The target was the ryanodine receptor Ryr, possibly a single domain of it: MTYTPEPIDTAGIELPEEVDELVELLARHVHDTWARGRMAEGWHYGPQMDLEKRVRPDLVPYNDLPETEKDYDRRTAIETLKMIISLGYTIEKKKS

The starting nanobody, numbered sequentially along its chain, was: QVQLQESGGGLVQPGGSLRLSCAASGFTEPALRMSWVRQAPGEGREWVSDIRVILGTIYYADSVKGRFTIARDNVKNTLYLLMDSLKSDDTAVYYCARHVFDSSSLVKKTYWGQGTQVTVSS

Here is the predicted structure of the unmutated complex.
């Protein structure tokens, strides 16, 4: 049986402009959280993927990732926010 | 050094068309939004169009909707404004703006070009 991803349909959900900054922050946060988890499991940076030595090229600061890799993190953040809104939640930034 | 350079302005008759370009160079932070803004003589700056870079959403001021088109070319790192059906009221200096965000420092910054003159003769 072939796996076919079926995310929640978020078409028609428009994110307010004020969350564009939040999307970028979430993309960075998710990457850093993932990287810390990998490093705790013994993974290290290397320019070539090596599963046996636990080396991968994406264990770098978020800002040093290729734009195509950052875009994966951004799309994930966008779809997460859209799903939250589609389920009836609102996103509000507290005044500071 | 970061730079935004507009070009493509000029003198055109009413009903004519122009394509403005805004070439970006030297930026290390991602842009979150790119904008066109114009300023007529003796007036404040008037917003014309936005593109939200990550989401791709495009907005236009009512005064230009249906006549102007914002577009971008990521390979050339260039923002465009295609202007059709130009009117005398469109005479202005047109500026592009790049709104960047550095997620490591949490700093938002807006960079402006030098402007390009569009003149629609009456």
């Amino acid at each position: 049986m072939t796996y076919t991803p079926e995310p929640i349909d978020t078409a028609g959900i428009e994110l307010p402009e004020e969350v564009d900054e939040l999307v970028e922050l979430l993309a960075r946060h998710v990457h850093d959280t993932w990287a810390r988890g990998r490093m705790a499991e013994g993974w290290h940076y290397g320019p070539q993927m090596d599963l046996e030595k636990r080396v991968r090229p994406d264990l770098v600061p978020y800002n040093d990732l290729p734009e195509t890799e950052k875009d994966y993190d951004r799309r994930t953040a966008i779809e997460t926010l859209k799903m939250i809104i589609s389920l009836g939640y609102t996103i509000e930034k507290k005044k500071s | 050094q970061v730079q935004l350079q507009e070009s493509g302005g000029g003198l055109v008759q009413p009903g004519g068309s122009l394509r403005l370009s805004c070439a970006a160079s030297g930026f290390t932070e991602p842009a979150l939004r790119m904008s066109w803004v114009r300023q007529a003589p003796g007036e404040g700056r008037e917003w014309v169009s936005d593109i939200r870079v990550i989401l791709g959403t495009i907005y236009y001021a009512d005064s230009v909707k249906g006549r102007f088109t914002i577009a971008r070319d990521n390979v050339k790192n260039t923002l465009y404004l295609l202007m059709d059906s130009l009117k005398s009221d469109d005479t202005a200096v047109y500026y592009c703006a790049r709104h960047v965000f550095d997620s490591s420092s949490l700093v938002k910054k807006t960079y402006w070009g030098q402007g390009t003159q569009v003149t629609v003769s009456s």

All structures and binding changes described here were predicted by computation, not observed in experiments.

Let's talk about Phe101Tyr and Leu106Tyr, made together in the binder's CDR3 loop. The pair was predicted to hurt binding. In the starting design, Phe101 lay against the target's Glu21, Glu24 and Leu25, and Leu106 also touched that leucine. The variant could not be placed reliably on the target. Polar hydroxyl groups and extra bulk may have suited this patch poorly, though neither mutation could be blamed individually.

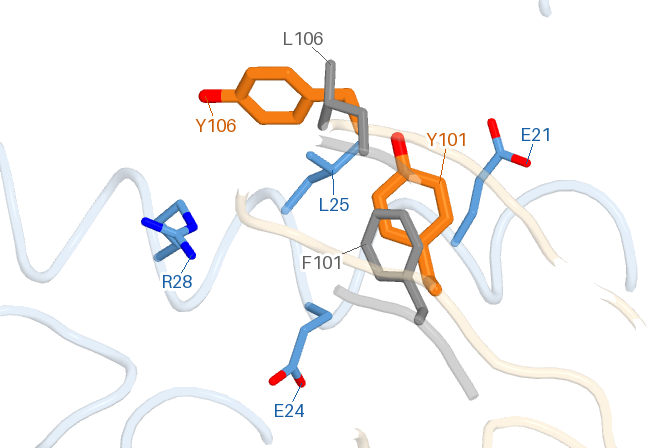
Phe101Tyr and Leu106Tyr near the target's Glu21, Glu24, Leu25 and Arg28, with old side chains gray, new ones orange and target residues blue. In every panel, a dashed line is a polar contact in that particular model; the description keeps to bonds found in a majority of the models.

Taken on its own, Lys108Glu appeared to disfavor binding in the prediction. This CDR3 lysine had rested against the target's Glu21 and formed a salt bridge with it. No dependable bound structure emerged for the glutamate, but reversing the charge probably turned an attraction into a repulsion.

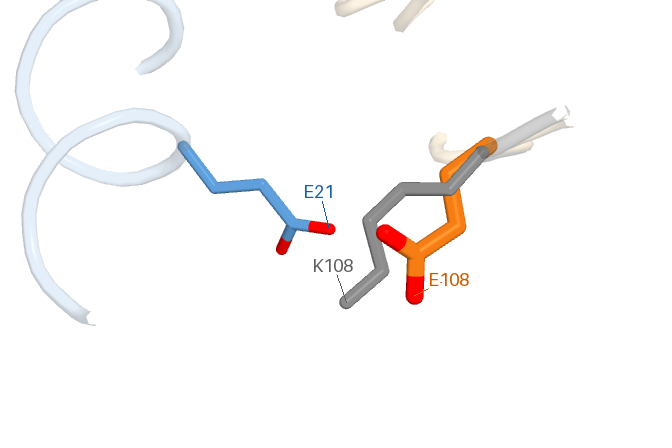
Lys108Glu beside the target's Glu21.

What the Arg52Leu and Ser104Asn variant did to predicted binding, relative to the starting design, was reduce it sharply. Arg52, in CDR2, had hydrogen-bonded to the backbone of the target's Leu15 and Pro16, leaned on its Glu17 and paired with the charge of its Asp20. Ser104, in CDR3, had only grazed the target's Arg28 and Asn63. The variant's placement was uncertain, but a leucine side chain offers neither charge nor hydrogen bonds, so losing the arginine was the likelier cause.

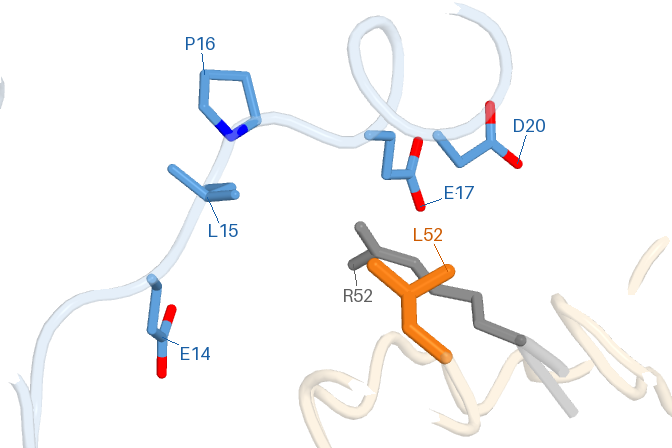
Arg52Leu with the target's Glu14, Leu15, Pro16, Glu17 and Asp20.

Leu32Tyr weakened modelled binding to the target. The CDR1 leucine had sat against Asp20 and Glu21 on a target helix. Even acidic residues have carbon atoms on which a nonpolar side chain can rest. Tyrosine yielded no trustworthy complex, perhaps because its long, rigid ring needed more room.

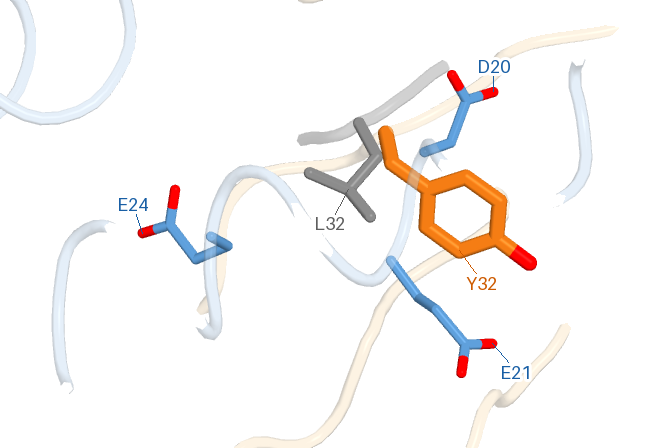
Leu32Tyr near the target's Asp20, Glu21 and Glu24.

The prediction for Lys108Ile was that it hurt binding. Isoleucine could offer nonpolar surface but could not replace the lysine's salt bridge to the target's Glu21, and its contacts remained unresolved. Together with the glutamate result, this suggested that the positive charge itself was useful.

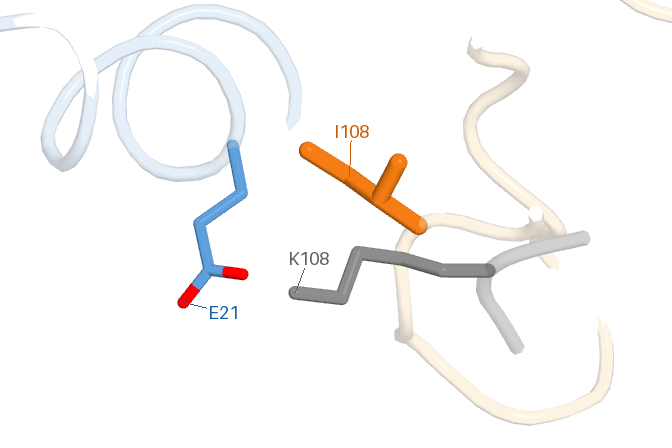
Lys108Ile beside the target's Glu21.

The Phe101Leu substitution reduced predicted affinity, so the starting design remained the best design so far. Leucine kept the position hydrophobic, yet gave no reliable binding geometry. The broad phenyl ring may have covered the target's Glu21, Glu24 and Leu25 in a way that a smaller, branched side chain could not.

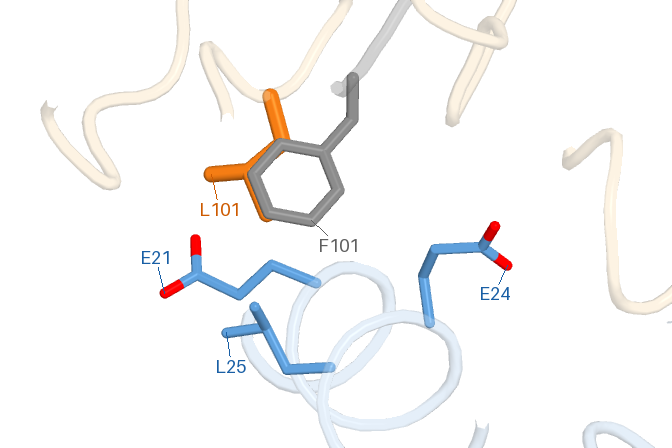
Phe101Leu with the target's Glu21, Glu24 and Leu25.

Consider Arg33Lys, in CDR1. It was predicted to help binding and was carried forward. Arginine and lysine both lay against the target's Glu17 and formed a salt bridge with it, so the contacts did not explain the gain. Lysine's more compact charged tip may simply have fitted more easily.

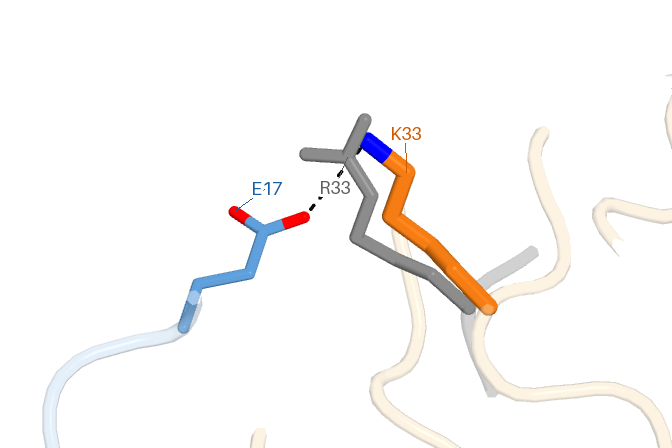
Arg33Lys beside the target's Glu17.

As a single mutation to that new design, Ile54Pro appeared to disfavor modelled binding. The CDR2 isoleucine had touched the target's Val23 and Arg74, whereas proline touched Val23 and Asp20. Elsewhere, the binder's Leu32 and Asn74 reached the target's Glu24 and Glu67, respectively, and its Ser103 gained a hydrogen bond to the target's Arg28. These additions apparently did not offset the lost Arg74 contact or proline's constraint on the loop backbone.

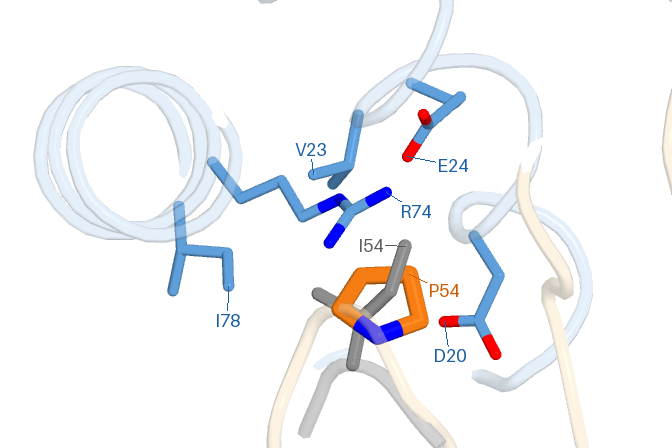
Ile54Pro among the target's Asp20, Val23, Glu24, Arg74 and Ile78.

What Phe101Lys with Asp102Ile did to computed binding, relative to the best design so far, was reduce it greatly. Phe101 had covered the target's Glu21, Glu24 and Leu25, while its CDR3 neighbor Asp102 had only brushed the target's Asn63. No convincing complex was found. Lysine might seem a good match for the glutamates, but the ring's packing was plausibly worth more, although the mutation at 102 could also have contributed.

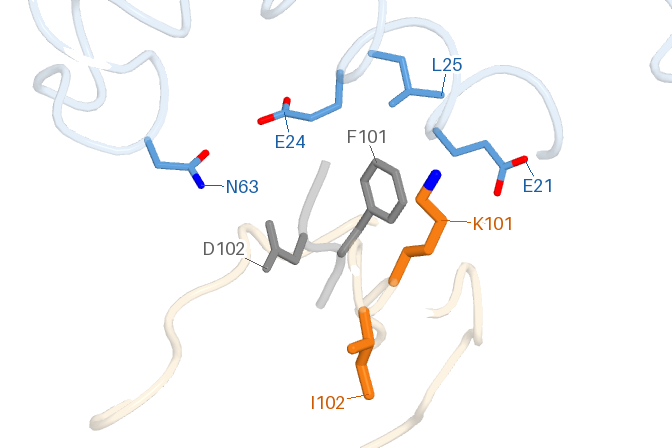
Phe101Lys and Asp102Ile with the target's Glu21, Glu24, Leu25 and Asn63.

Phe101His combined with Ser104Ile severely weakened predicted binding. The binder's Ser104 had made only glancing contact with the target's Arg28, and neither new side chain could be positioned with confidence. Histidine kept a ring at 101, but a smaller and more polar one, probably a poor partner for the target's Leu25. Its effect could not be separated from the isoleucine's.

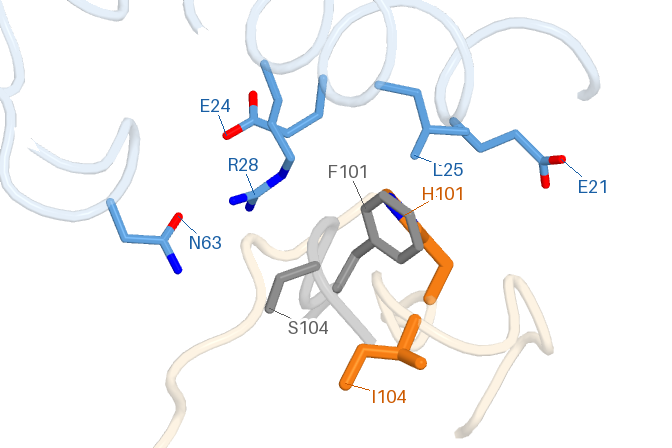
Phe101His and Ser104Ile with the target's Glu21, Glu24, Leu25, Arg28 and Asn63.

For Arg52Ile with Ser104Tyr, the computed verdict was that the pair hurt binding. The bound arrangement was unclear, but isoleucine could not reproduce the arginine's salt bridge to the target's Asp20 or its hydrogen bonds to the target backbone. That loss seemed a likelier explanation than the added ring at the binder's peripheral position 104.

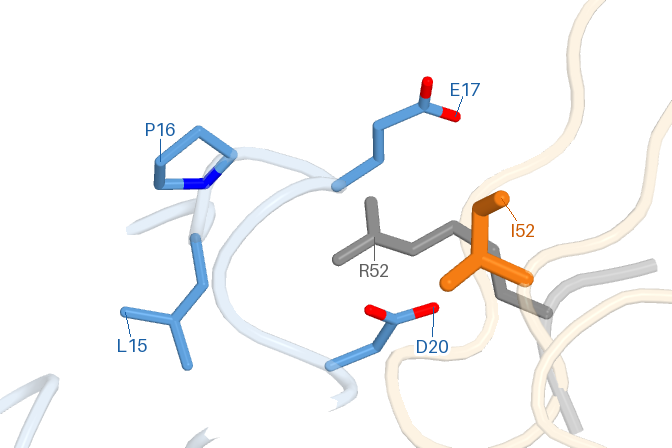
Arg52Ile near the target's Leu15, Pro16, Glu17 and Asp20.

The Leu32Phe substitution lowered expected affinity for the target. Leucine's fit against the target's Asp20 and Glu21 gave way to an ill-defined complex. Because phenylalanine lacks tyrosine's hydroxyl and still lost ground, the size or shape of the ring was probably the problem for both.

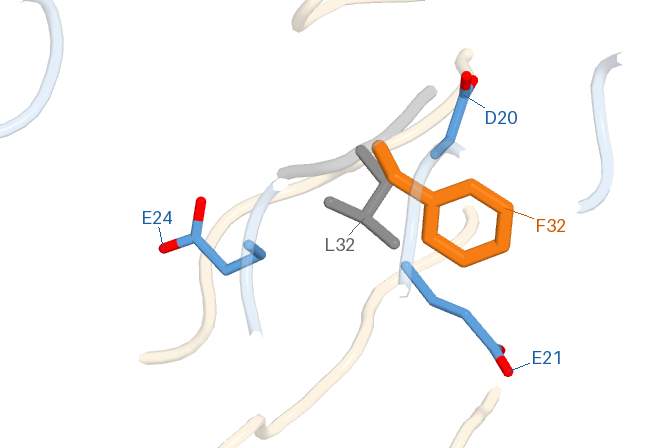
Leu32Phe near the target's Asp20, Glu21 and Glu24.

Let's turn to Arg52Tyr. It was predicted to hurt binding badly, and here no second mutation shared the blame. The variant had no credible placement on the target. Tyrosine can donate a hydrogen bond, but it presumably could not imitate arginine's charged, forked tip, which had engaged the target's Asp20 and the backbone of its Leu15 and Pro16 at once.

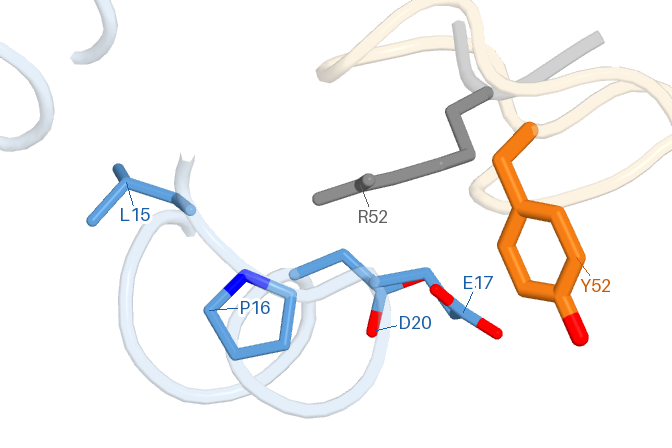
Arg52Tyr near the target's Leu15, Pro16, Glu17 and Asp20.

Taken by itself, Ile54Phe appeared to favor binding in the model, and it joined Arg33Lys in the best design so far. Phenylalanine kept isoleucine's contacts with the target's Val23 and Arg74 and extended to its Glu24, suggesting that there was room here for a larger hydrophobic group. The binder's Ser103 also gained a hydrogen bond to the target's Arg28, but that had appeared with proline too, so it was unlikely to be the whole explanation.

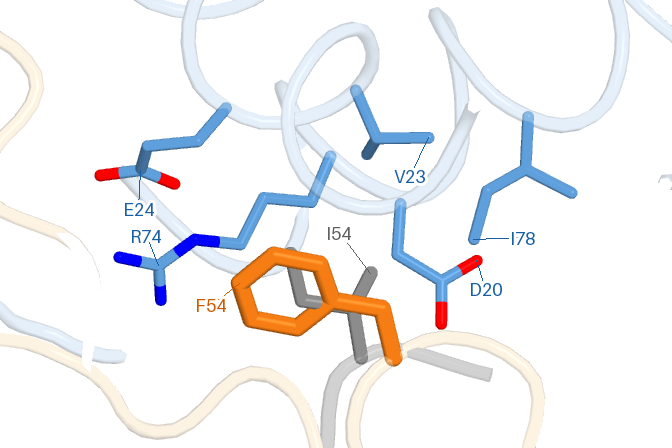
Ile54Phe among the target's Asp20, Val23, Glu24, Arg74 and Ile78.

The effect of the Lys33Glu and Phe101Ile variant, relative to the best design so far, was a steep fall in predicted binding. One mutation put a negative charge where lysine had paired with the target's Glu17, and the other removed the ring that had rested on the target's Leu25. The resulting complex could not be modelled reliably, and either change, or both, could have been responsible.

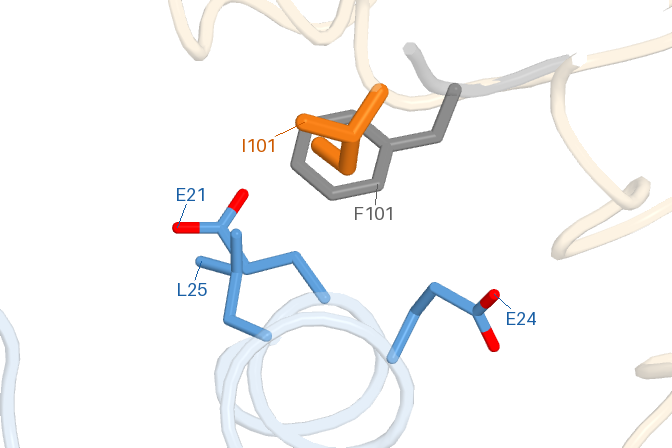
Phe101Ile with the target's Glu21, Glu24 and Leu25.

Leu55Phe together with Thr57Asn, both in CDR2, strengthened predicted binding, and both were kept. Leu55 had touched the target's Leu15 and Ile78. Phe55 retained these and spread onto the target's Val19, Asp20, Val23 and Lys82, while the neighboring Phe54 now reached Ile78 as well. Position 57 only skimmed the target's Glu14 before and after. Better filling of a largely hydrophobic patch was a plausible explanation, although neither mutation was tested alone.

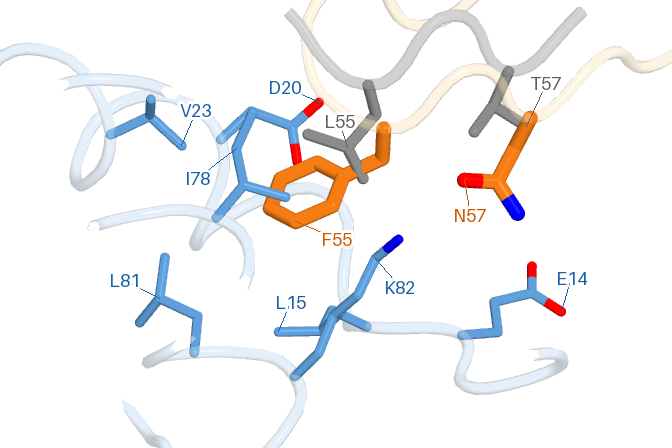
Leu55Phe and Thr57Asn with the target's Glu14, Leu15, Asp20, Val23, Ile78, Leu81 and Lys82.

The prediction for Phe55His was that it did great harm to binding. Histidine still touched the target's Leu15 and Ile78 and made a hydrogen bond to its Asp20, but lost the packing against Val19, Val23 and Lys82. The binder's Arg52 gained a salt bridge to the target's Glu14, and its Asp50 no longer sat near the like charge of the target's Glu17. These seemingly helpful polar changes did not rescue the variant, which suggested that hydrophobic coverage mattered more here.

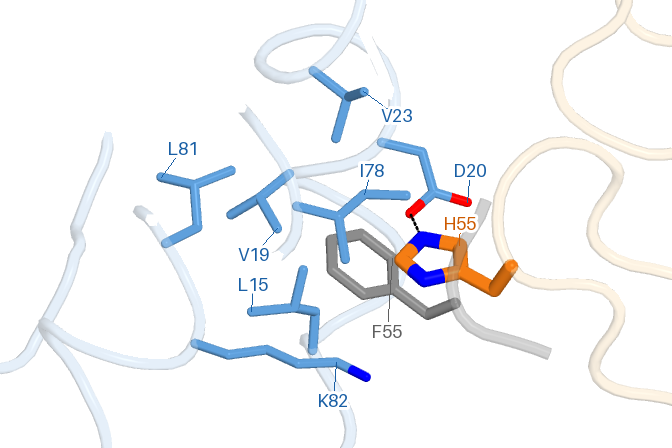
Phe55His among the target's Leu15, Val19, Asp20, Val23, Ile78, Leu81 and Lys82.

The paired Pro30Leu and Phe101Tyr substitutions reduced computed affinity. Position 30, in CDR1, met the target's Glu24 as either proline or leucine. Phe101 at this stage lay against the target's Glu21 and Leu25, and tyrosine kept only Leu25. The hydroxyl may have shifted the ring, though removing proline could also have loosened CDR1.

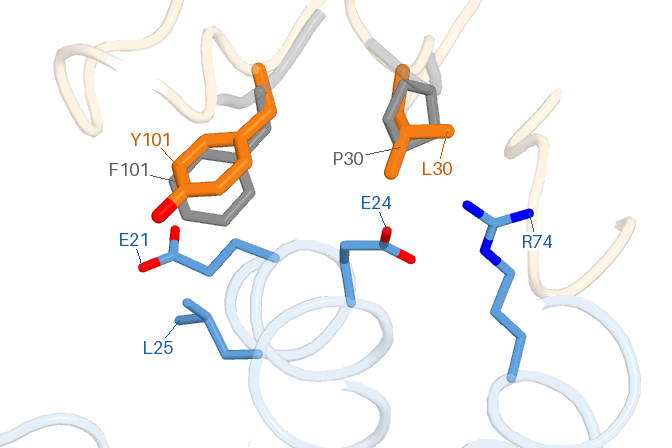
Phe101Tyr and Pro30Leu with the target's Glu21, Glu24, Leu25 and Arg74.

Let's look at Lys108Thr. It was predicted to hurt binding. The short, neutral threonine made no lasting contact with the target, giving up both the packing and the salt bridge at Glu21, and the binder's Ser103 lost touch with the target's Glu24. Like the glutamate and isoleucine variants, it pointed to a need for lysine's reach and positive charge.

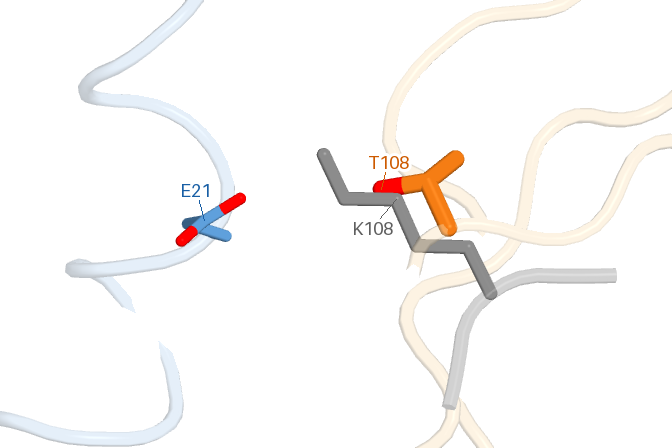
Lys108Thr beside the target's Glu21.

The best design overall carried Arg33Lys, Ile54Phe, Leu55Phe and Thr57Asn. It was predicted to bind far better than the starting nanobody, with moderate confidence in the modelled interface. Its sequence was: QVQLQESGGGLVQPGGSLRLSCAASGFTEPALKMSWVRQAPGEGREWVSDIRVFFGNIYYADSVKGRFTIARDNVKNTLYLLMDSLKSDDTAVYYCARHVFDSSSLVKKTYWGQGTQVTVSS

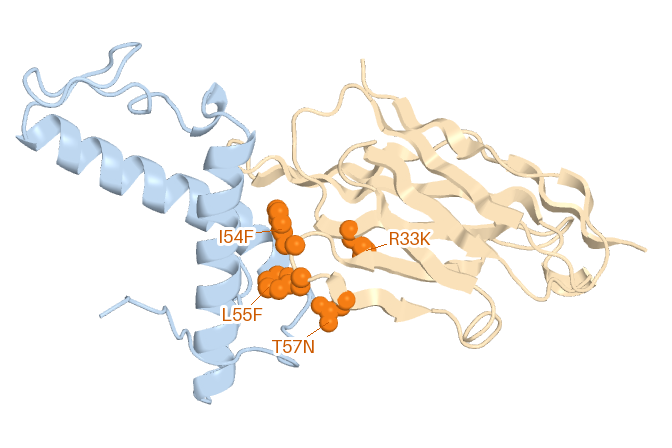
The whole final complex, with the target pale blue, the binder pale orange and the side chains that differ from the start shown as orange spheres.

The predictions favored a binder that met this target's acidic residues with well-placed positive charges: Lys33 for the target's Glu17, Lys108 for its Glu21, and Arg52 for its Asp20 and nearby loop backbone. They also favored phenylalanine at binder positions 54 and 55, over the target's hydrophobic Leu15, Val19, Val23 and Ile78, and at 101, over its Glu21 and Leu25. At binder position 32, leucine was preferred to an aromatic ring. The binder's Tyr59 and Ser103 added hydrogen bonds to the target's Glu14 and Arg28, and its Leu106 added packing, though their individual importance went untested.

The changes to avoid, according to the same predictions, were replacing Arg52, removing or reversing the charge at 108, putting a ring at 32 or proline at 54, and trading the phenylalanines at 55 or 101 for smaller or more polar side chains. A negative charge at 33 also looked unfavorable, although it was tried only alongside another mutation.